Target, a BrnT family toxin from bacteria: MFEWDENKASLNLKKHGISFEKTQSCFSDPGIVMGHDLSHSGNEDRYIGIAKSEAGRILTFIFTIRRARNGKETFRIISSRQASSKERKAYPR

Starting binder, a nanobody (VHH): QVQLQESGGGLVQAGGSLTLSCAVSGLTVSLLVVGWFRQAPGKEREFVAAISNVGGRTYYTDSVKGRFTISRDNAKNTVFLQMNSLKPEDTAVYYCAASELYSILGVRREDGYDYWGQGTQVTVSS

Predicted starting complex, target first:
Amino acid sequence: MFEWDENKASLNLKKHGISFEKTQSCFSDPGIVMGHDLSHSGNEDRYIGIAKSEAGRILTFIFTIRRARNGKETFRIISSRQASSKERKAYPR
Amino acid sequence: QVQLQESGGGLVQAGGSLTLSCAVSGLTVSLLVVGWFRQAPGKEREFVAAISNVGGRTYYTDSVKGRFTISRDNAKNTVFLQMNSLKPEDTAVYYCAASELYSILGVRREDGYDYWGQGTQVTVSS
Repeated sequence: MFEWDENKASLNLKKHGISFEKTQSCFSDPGIVMGHDLSHSGNEDRYIGIAKSEAGRILTFIFTIRRARNGKETFRIISSRQASSKERKAYPR
Repeated sequence: QVQLQESGGGLVQAGGSLTLSCAVSGLTVSLLVVGWFRQAPGKEREFVAAISNVGGRTYYTDSVKGRFTISRDNAKNTVFLQMNSLKPEDTAVYYCAASELYSILGVRREDGYDYWGQGTQVTVSS
């Protein structure tokens, strides 16, 4: 299950040319790589993901995970952009 | 900088239990995917279990499901492998491994991990 703030999605599309709908497709990439976003110090853990979207581009995105009482996870997309040359090297293949 | 030290190995009778510890230094353990691998004499090193740094997901090889439990204790900066109902086939050197980057394809593979411990011997007698 996926969610995001629509205002942030609109700003991200304007700034980076990447929709959060496209970013959502990255979570279906079996080559997805994830780690902690160490640049963030808020009260909720933030993660960085590097994965190929359905359109074939490698994206770098920031997300959080919220877990319901029944154990169901919701991925909240915070930001997304095309991966840098350095970040692409972390992606397998 | 990241260093892993296994402990808790030893000799145990079949049906018994052991708890392995992987003490982490150089980084907060919650930032790492941590896995356990084992190598029996004359065999290739094989995946046993892992706990991810994203969502706390756990993974087990089929032969240990229901008997082994991996967990993370952030206060002790340590990952544990609780091994119950031990069998002679579980006899091996057990290695702790870790990486800052977790991948679904890599979590069960040796090349998915950058840091490795020295190993601890587990011997299960009949």

The site centres on the target's strand from Val33 to His36, with Pro30, Ile32 and Leu38 in the flanking loops and Tyr47, Phe63 and Glu73 on other strands. All three of the nanobody's CDR loops reach it. Numbering runs sequentially along each chain, without an antibody scheme. Every structure and outcome here is computed, and none is measured. Each mutant is made from, and compared with, the incumbent, the best design so far.

Problem: Binder Leu31 (CDR1) rests on target His36 and Leu38, Asn53 (CDR2) lies against His36 with a backbone hydrogen bond, and Tyr102 (CDR3) lies against Met34, bonded backbone to backbone. Does the Leu31Ile, Asn53Gly, Tyr102Phe mutant hold the target more tightly?

Solution: Seemingly not; its predicted grip loosens. Phe102 keeps the tyrosine's contacts, but Ile31 only grazes His36, Gly53 leaves it, and binder Ser30 loses its bond to it. Although binder Leu32 moves against the strand, the weaker hold on His36 may explain the loss.

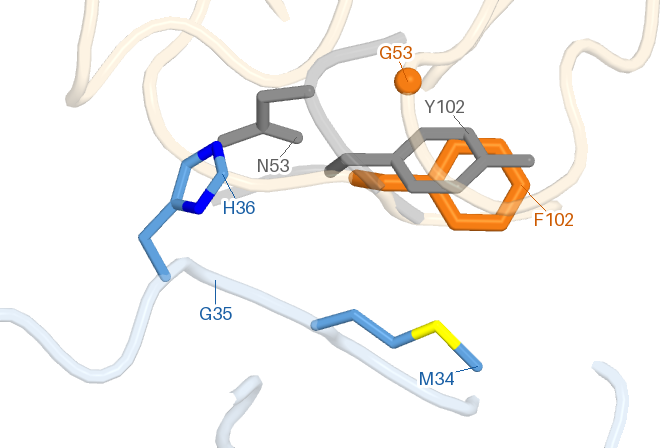
Tyr102Phe and Asn53Gly beside target Met34, Gly35 and His36, with old side chains gray, new ones orange and target residues blue. The close-ups each come from a single predicted structure, whose polar contacts are dashed; the text goes by what most predictions agree on, which may be fewer bonds.

Problem: Binder Arg57 (CDR2) forms a salt bridge with target Glu73, Leu101 (CDR3) touches Val33, and Tyr102 pairs with Met34. Is Arg57Ser, Leu101Ala, Tyr102Arg an upgrade over the incumbent?

Solution: No, it is a large predicted downgrade. The mutant has no reliable modelled position on the target, and this result alone cannot apportion blame among the mutations.

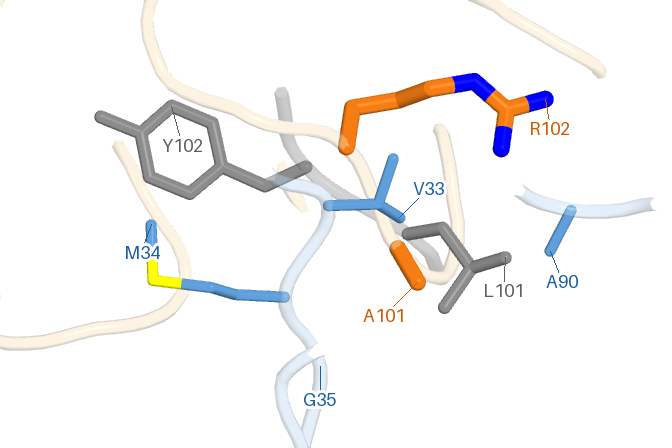
Leu101Ala and Tyr102Arg, laid onto the earlier design's pose, near target Val33, Met34, Gly35 and Ala90.

Problem: Could you tell me whether Tyr102Val, replacing the binder ring that lies against target Met34, tends to improve or spoil binding?

Solution: It tends to spoil predicted binding, and the binder's placement becomes uncertain. Valine could in principle make the same backbone bond, so the ring's broad contact with methionine probably matters.

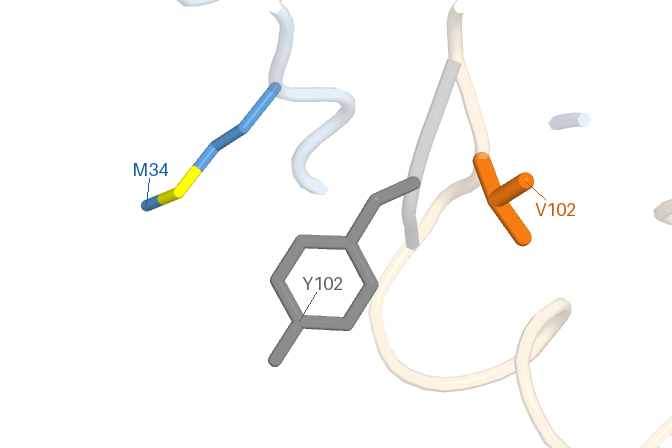
Tyr102Val beside target Met34.

Problem: Binder Gly55 (CDR2) only brushes target Tyr47, Ile65, Arg67 and Glu73. Would you expect Gly55Tyr to destabilise the complex?

Solution: Yes, the modelled complex is likely destabilised. The tyrosine reaches Ile65 and Glu73, but binder Val54 loses target Gly35. So large a side chain may nudge the loop out of place.

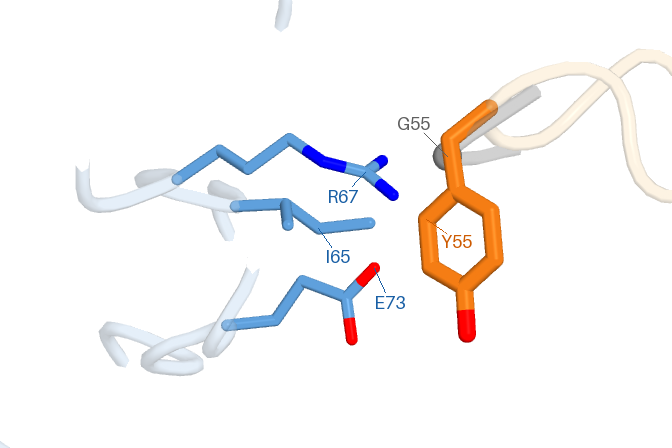
Gly55Tyr among target Ile65, Arg67 and Glu73.

Problem: Binder Arg57 bridges to target Glu73, while Leu101 and Ile104 in CDR3 touch Val33 and Ile32 respectively. Is the Arg57Ser, Leu101Trp, Ile104Pro mutant likely to gain or lose affinity?

Solution: It is predicted to gain affinity and becomes the incumbent. Trp101 spreads across target Val33, Met34, Gly35, Ile48, Ile50 and Ala90, and Pro104 stays on Ile32. The salt bridge goes, as does the contact of binder Val54 with Gly35. Covering that hydrophobic patch with an indole ring is a plausible source of the gain, though no mutant isolates it.

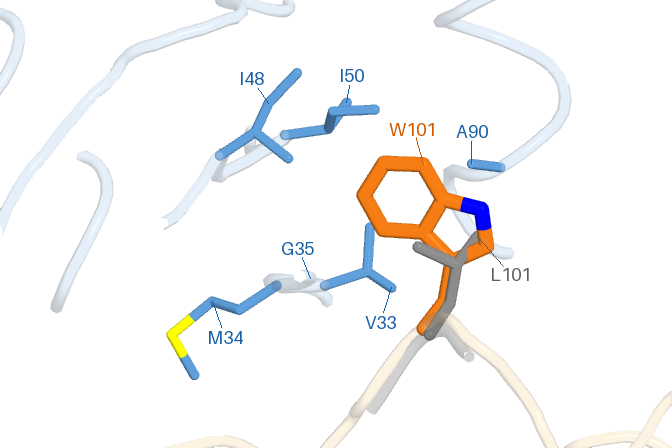
Leu101Trp with target Val33, Met34, Gly35, Ile48, Ile50 and Ala90.

Problem: Binder Pro104 now sits against target Ile32. Where does Pro104Thr land relative to the incumbent?

Solution: Below it, by prediction. Threonine hardly reaches Ile32. Proline's nonpolar ring probably suits this neighbour better and may also stiffen CDR3.

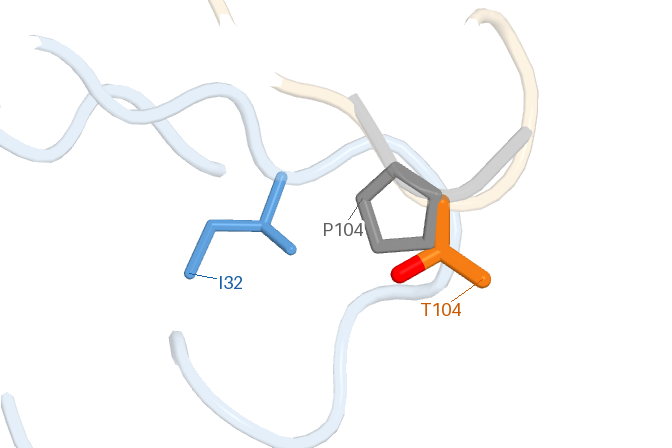
Pro104Thr beside target Ile32.

Problem: In the incumbent, binder Gly55 just skims target Arg67. Does Gly55Asp hold the target more tightly?

Solution: Seemingly not; the predicted grip stays similar, and glycine is kept. The aspartate lies near the like-charged target Glu73. Nearby Arg67 might offset the repulsion, and the side chain is perhaps short enough to avoid crowding.

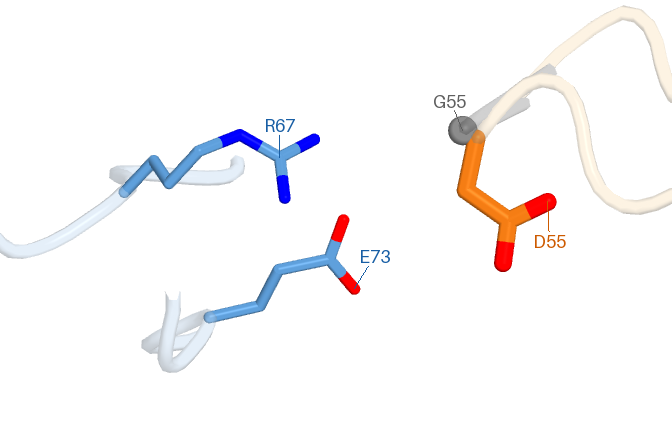
Gly55Asp with target Arg67 and Glu73.

Problem: Binder Tyr102 still lies on target Met34 and bonds to its backbone. Is Tyr102Arg alone an upgrade?

Solution: No, it is a steep predicted downgrade, with no trustworthy pose. This mutation could therefore account for the earlier triple mutant that contained it. Together with the valine result, it suggests that Met34 favors an aromatic partner.

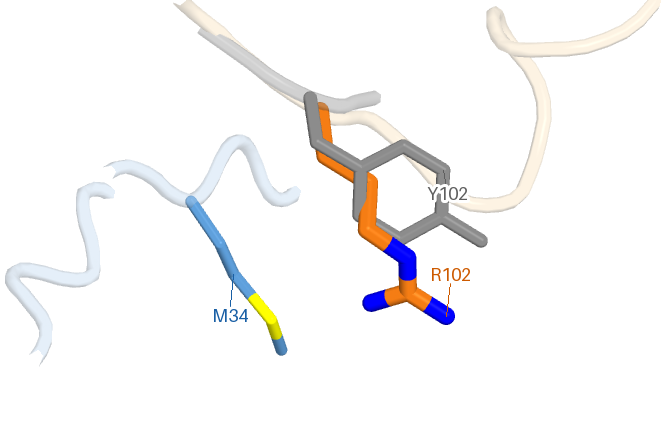
Tyr102Arg beside target Met34.

Problem: Binder Gly106 (CDR3) has no lasting contact with the target. Does Gly106Arg tend to improve or spoil binding?

Solution: It tends to improve predicted binding, and the mutation is carried forward. Arg106 lies against target Pro92. No salt bridge appears, so the benefit may come from the long side chain covering the proline ring.

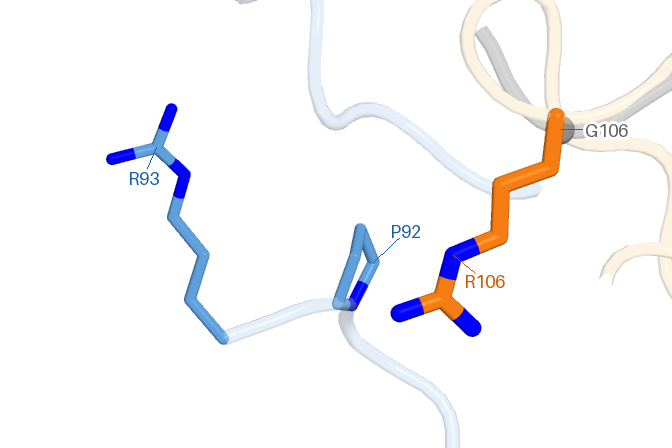
Gly106Arg near target Pro92 and Arg93.

Problem: Binder Asn53 touches target His36 and hydrogen-bonds to it through its own backbone. Would you expect Asn53Pro to destabilise the complex?

Solution: Yes, the prediction is a less stable complex. Proline keeps the hydrogen bond but no longer nestles against His36, which suggests that the asparagine side chain contributes too.

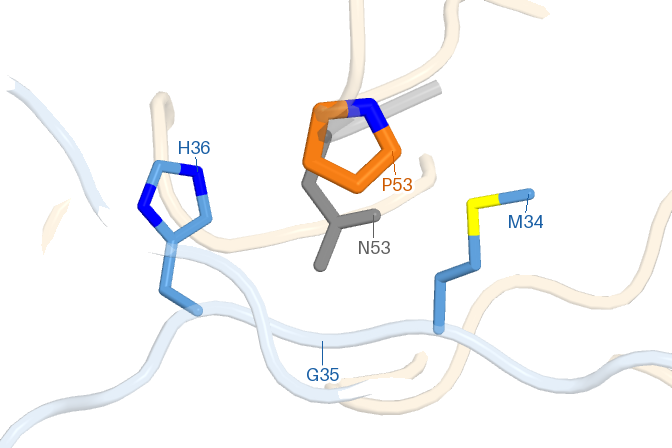
Asn53Pro beside target Met34, Gly35 and His36.

Problem: Binder Ser103 (CDR3) lightly touches target Ile32 and Val33. Assess whether Ser103Phe is likely to gain or lose affinity.

Solution: It is expected to lose affinity. The ring settles on Val33, but binder Arg106 now lies close to target Arg93. The added bulk may shift the loop and bring these positive charges together.

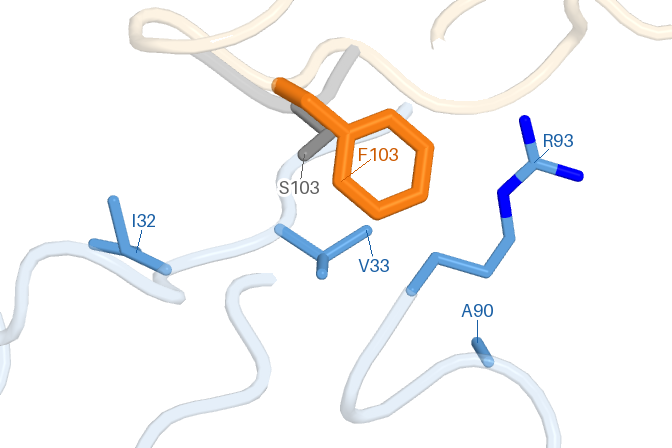
Ser103Phe with target Ile32, Val33, Ala90 and Arg93.

Problem: The backbone of binder Ser30 (CDR1) hydrogen-bonds to target His36. Where does Ser30Leu land relative to the incumbent?

Solution: It is predicted to land below. The bond disappears and leucine merely grazes His36. A small side chain may be what lets the backbone come close enough.

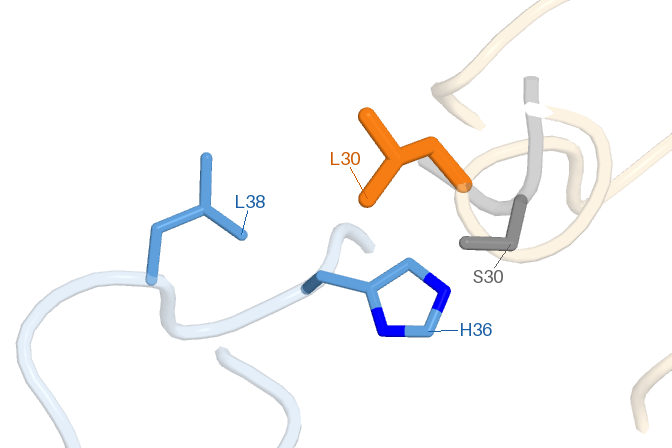
Ser30Leu near target His36 and Leu38.

Problem: With binder Asn53 both touching and bonding to target His36, does Asn53Ile hold on more tightly?

Solution: Seemingly not; the predicted grip loosens sharply. Isoleucine contacts target Gly35 and His36, but the hydrogen bond is gone. Its branched, nonpolar side chain probably fits poorly where the compact, polar asparagine sits.

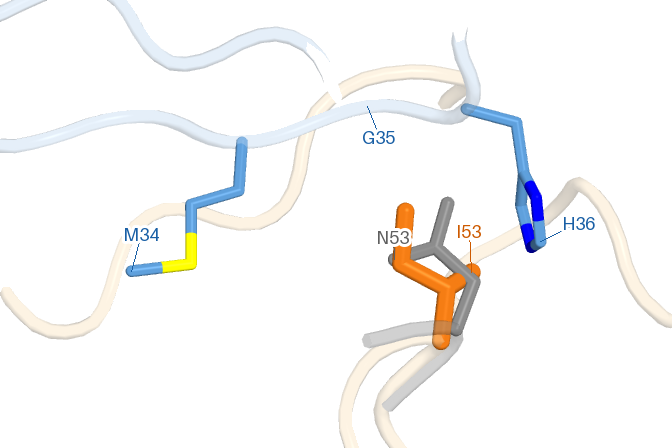
Asn53Ile beside target Met34, Gly35 and His36.

Problem: Is Asn53Arg, replacing the same binder partner of target His36, an upgrade over the incumbent?

Solution: No, it is a major predicted downgrade. Arginine forms a salt bridge with target Asp45, and the pose shifts. Binder Leu32 and Val54 find new contacts, but Leu31 leaves target His36 and Leu38, and Trp101 leaves Ala90. The bridge apparently cannot repay the loss of the original fit.

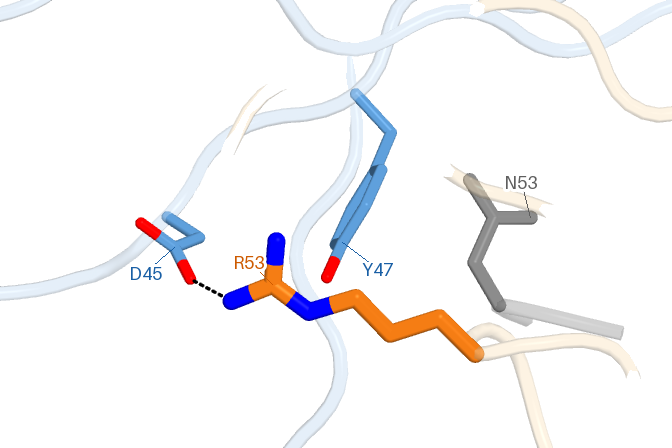
Asn53Arg with target Asp45 and Tyr47, the old binder laid onto the new pose.

Problem: Binder Leu105 (CDR3) rests on target Pro30 and Gly31. Could you say whether Leu105Tyr tends to improve or spoil binding?

Solution: It tends to improve modelled binding, and this mutant takes over as incumbent. Tyr105 lies along target Asp29, Pro30 and Ile32 and hydrogen-bonds to the backbone of Phe27. Tyrosine likely suits this loop because it combines a flat surface with a hydroxyl that leucine lacks.

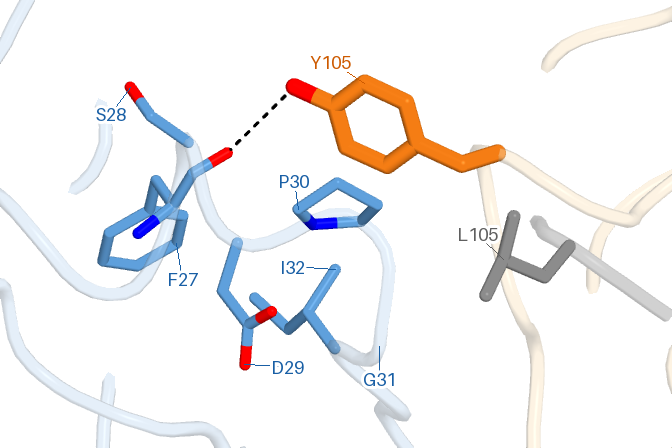
Leu105Tyr along the target stretch from Phe27 to Ile32.

Problem: Binder Val54 (CDR2) tucks against target Met34, Tyr47 and Phe63. Would you expect Val54Tyr to destabilise the complex?

Solution: Yes, the modelled complex is strongly destabilised. Tyrosine keeps Met34 and Tyr47 but trades Phe63 for Ile65. The ring is probably too large for the hydrophobic recess that valine occupies.

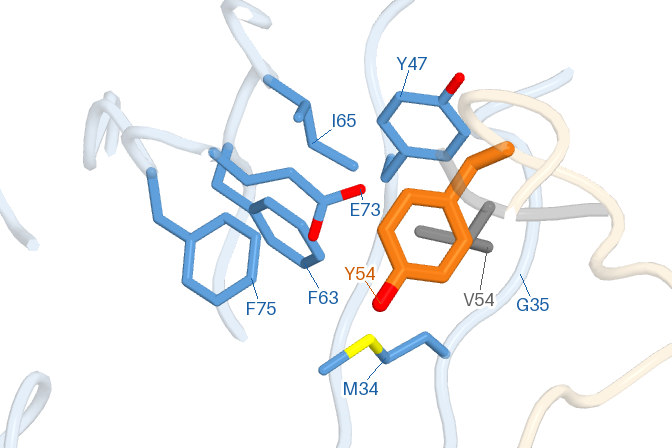
Val54Tyr among target residues including Met34, Tyr47, Phe63 and Ile65.

Problem: Binder Leu31 leans on target His36 and Leu38. Is Leu31Tyr likely to gain or lose affinity?

Solution: Likely neither; predicted affinity holds, and leucine stays. Tyrosine keeps both partners, so there seems to be room for it. Elsewhere, binder Ser103 gains a hydrogen bond to the backbone of target Ile32, while Pro104 loses Ile32 and Tyr105 loses Asp29, changes that may cancel.

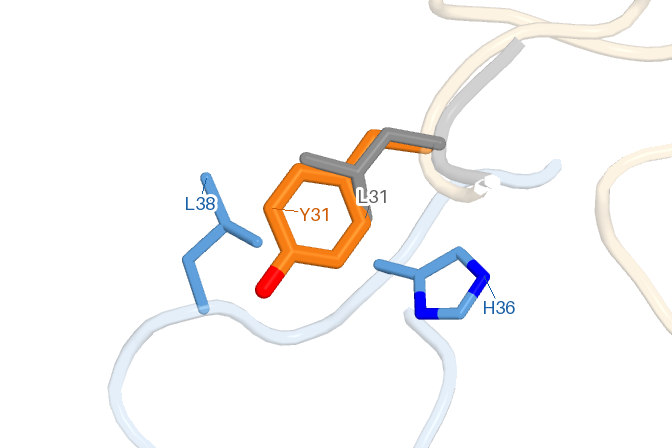
Leu31Tyr beside target His36 and Leu38.

Problem: Binder Asn53 holds target His36, the backbone of Gly55 now bonds to Arg67, and Glu100 (CDR3) brushes Met34 and Gly35. Where does the Asn53Tyr, Gly55Gln, Glu100Met mutant land?

Solution: Far below the incumbent, by prediction. Gln55 keeps the Arg67 bond and adds one to target Glu73, while Met100 remains marginal. Tyr53 leaves His36 and only skims target Tyr47. Binder Leu32 picks up Gly35, but Ser30 and Leu31 lose their target contacts. The release of His36 echoes other mutants at position 53, although these three mutations cannot be separated.

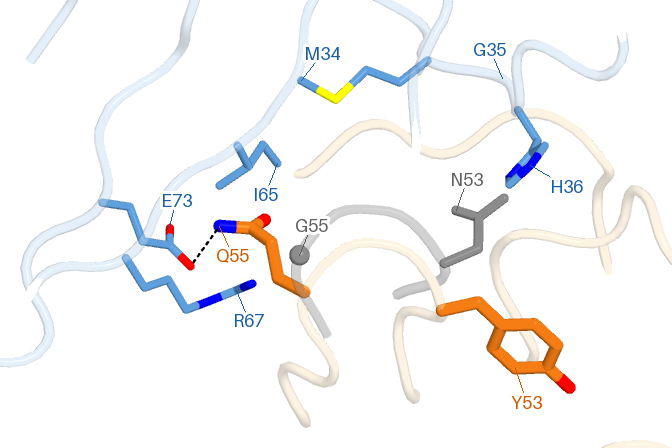
Gly55Gln and Asn53Tyr with target Met34, Gly35, His36, Ile65, Arg67 and Glu73.

The best design overall carries Arg57Ser, Leu101Trp, Ile104Pro, Leu105Tyr and Gly106Arg. It is predicted to bind far better than the starting nanobody, with a confidently modelled interface.

Final sequence: QVQLQESGGGLVQAGGSLTLSCAVSGLTVSLLVVGWFRQAPGKEREFVAAISNVGGSTYYTDSVKGRFTISRDNAKNTVFLQMNSLKPEDTAVYYCAASEWYSPYRVRREDGYDYWGQGTQVTVSS

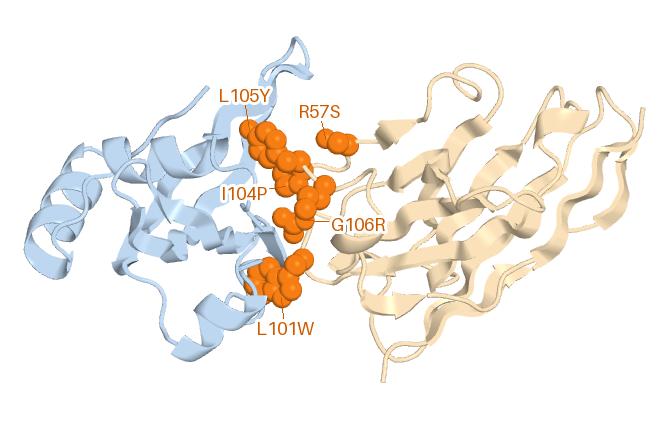
The whole final complex, with the target pale blue, the binder pale orange and side chains that differ from the start as orange spheres.

What does this target want from a binder? The predictions favor a CDR3 that covers its hydrophobic strand and adjoining loop with rings. Binder Trp101 spans the patch from target Val33 to Ala90, an aromatic at 102 lies on Met34 and pairs with its backbone, Pro104 meets Ile32, and Tyr105 covers Pro30 while bonding to Phe27. Arg106 extends the contact to target Pro92.

In CDR1 and CDR2 the predictions mostly favor a compact fit. Target His36 is held by a small serine at binder position 30, leucine or tyrosine at 31, and asparagine at 53, where every replacement tried fares worse. Binder Val54 suits the recess beside target Phe63, and position 55 accepts glycine or aspartate. The salt bridge from binder position 57 appears dispensable.

The predictions argue against bulk at binder positions 30, 54, 55 and 103, valine or arginine at 102, and threonine at 104. They also argue against new polar contacts bought at the cost of the hold on target His36.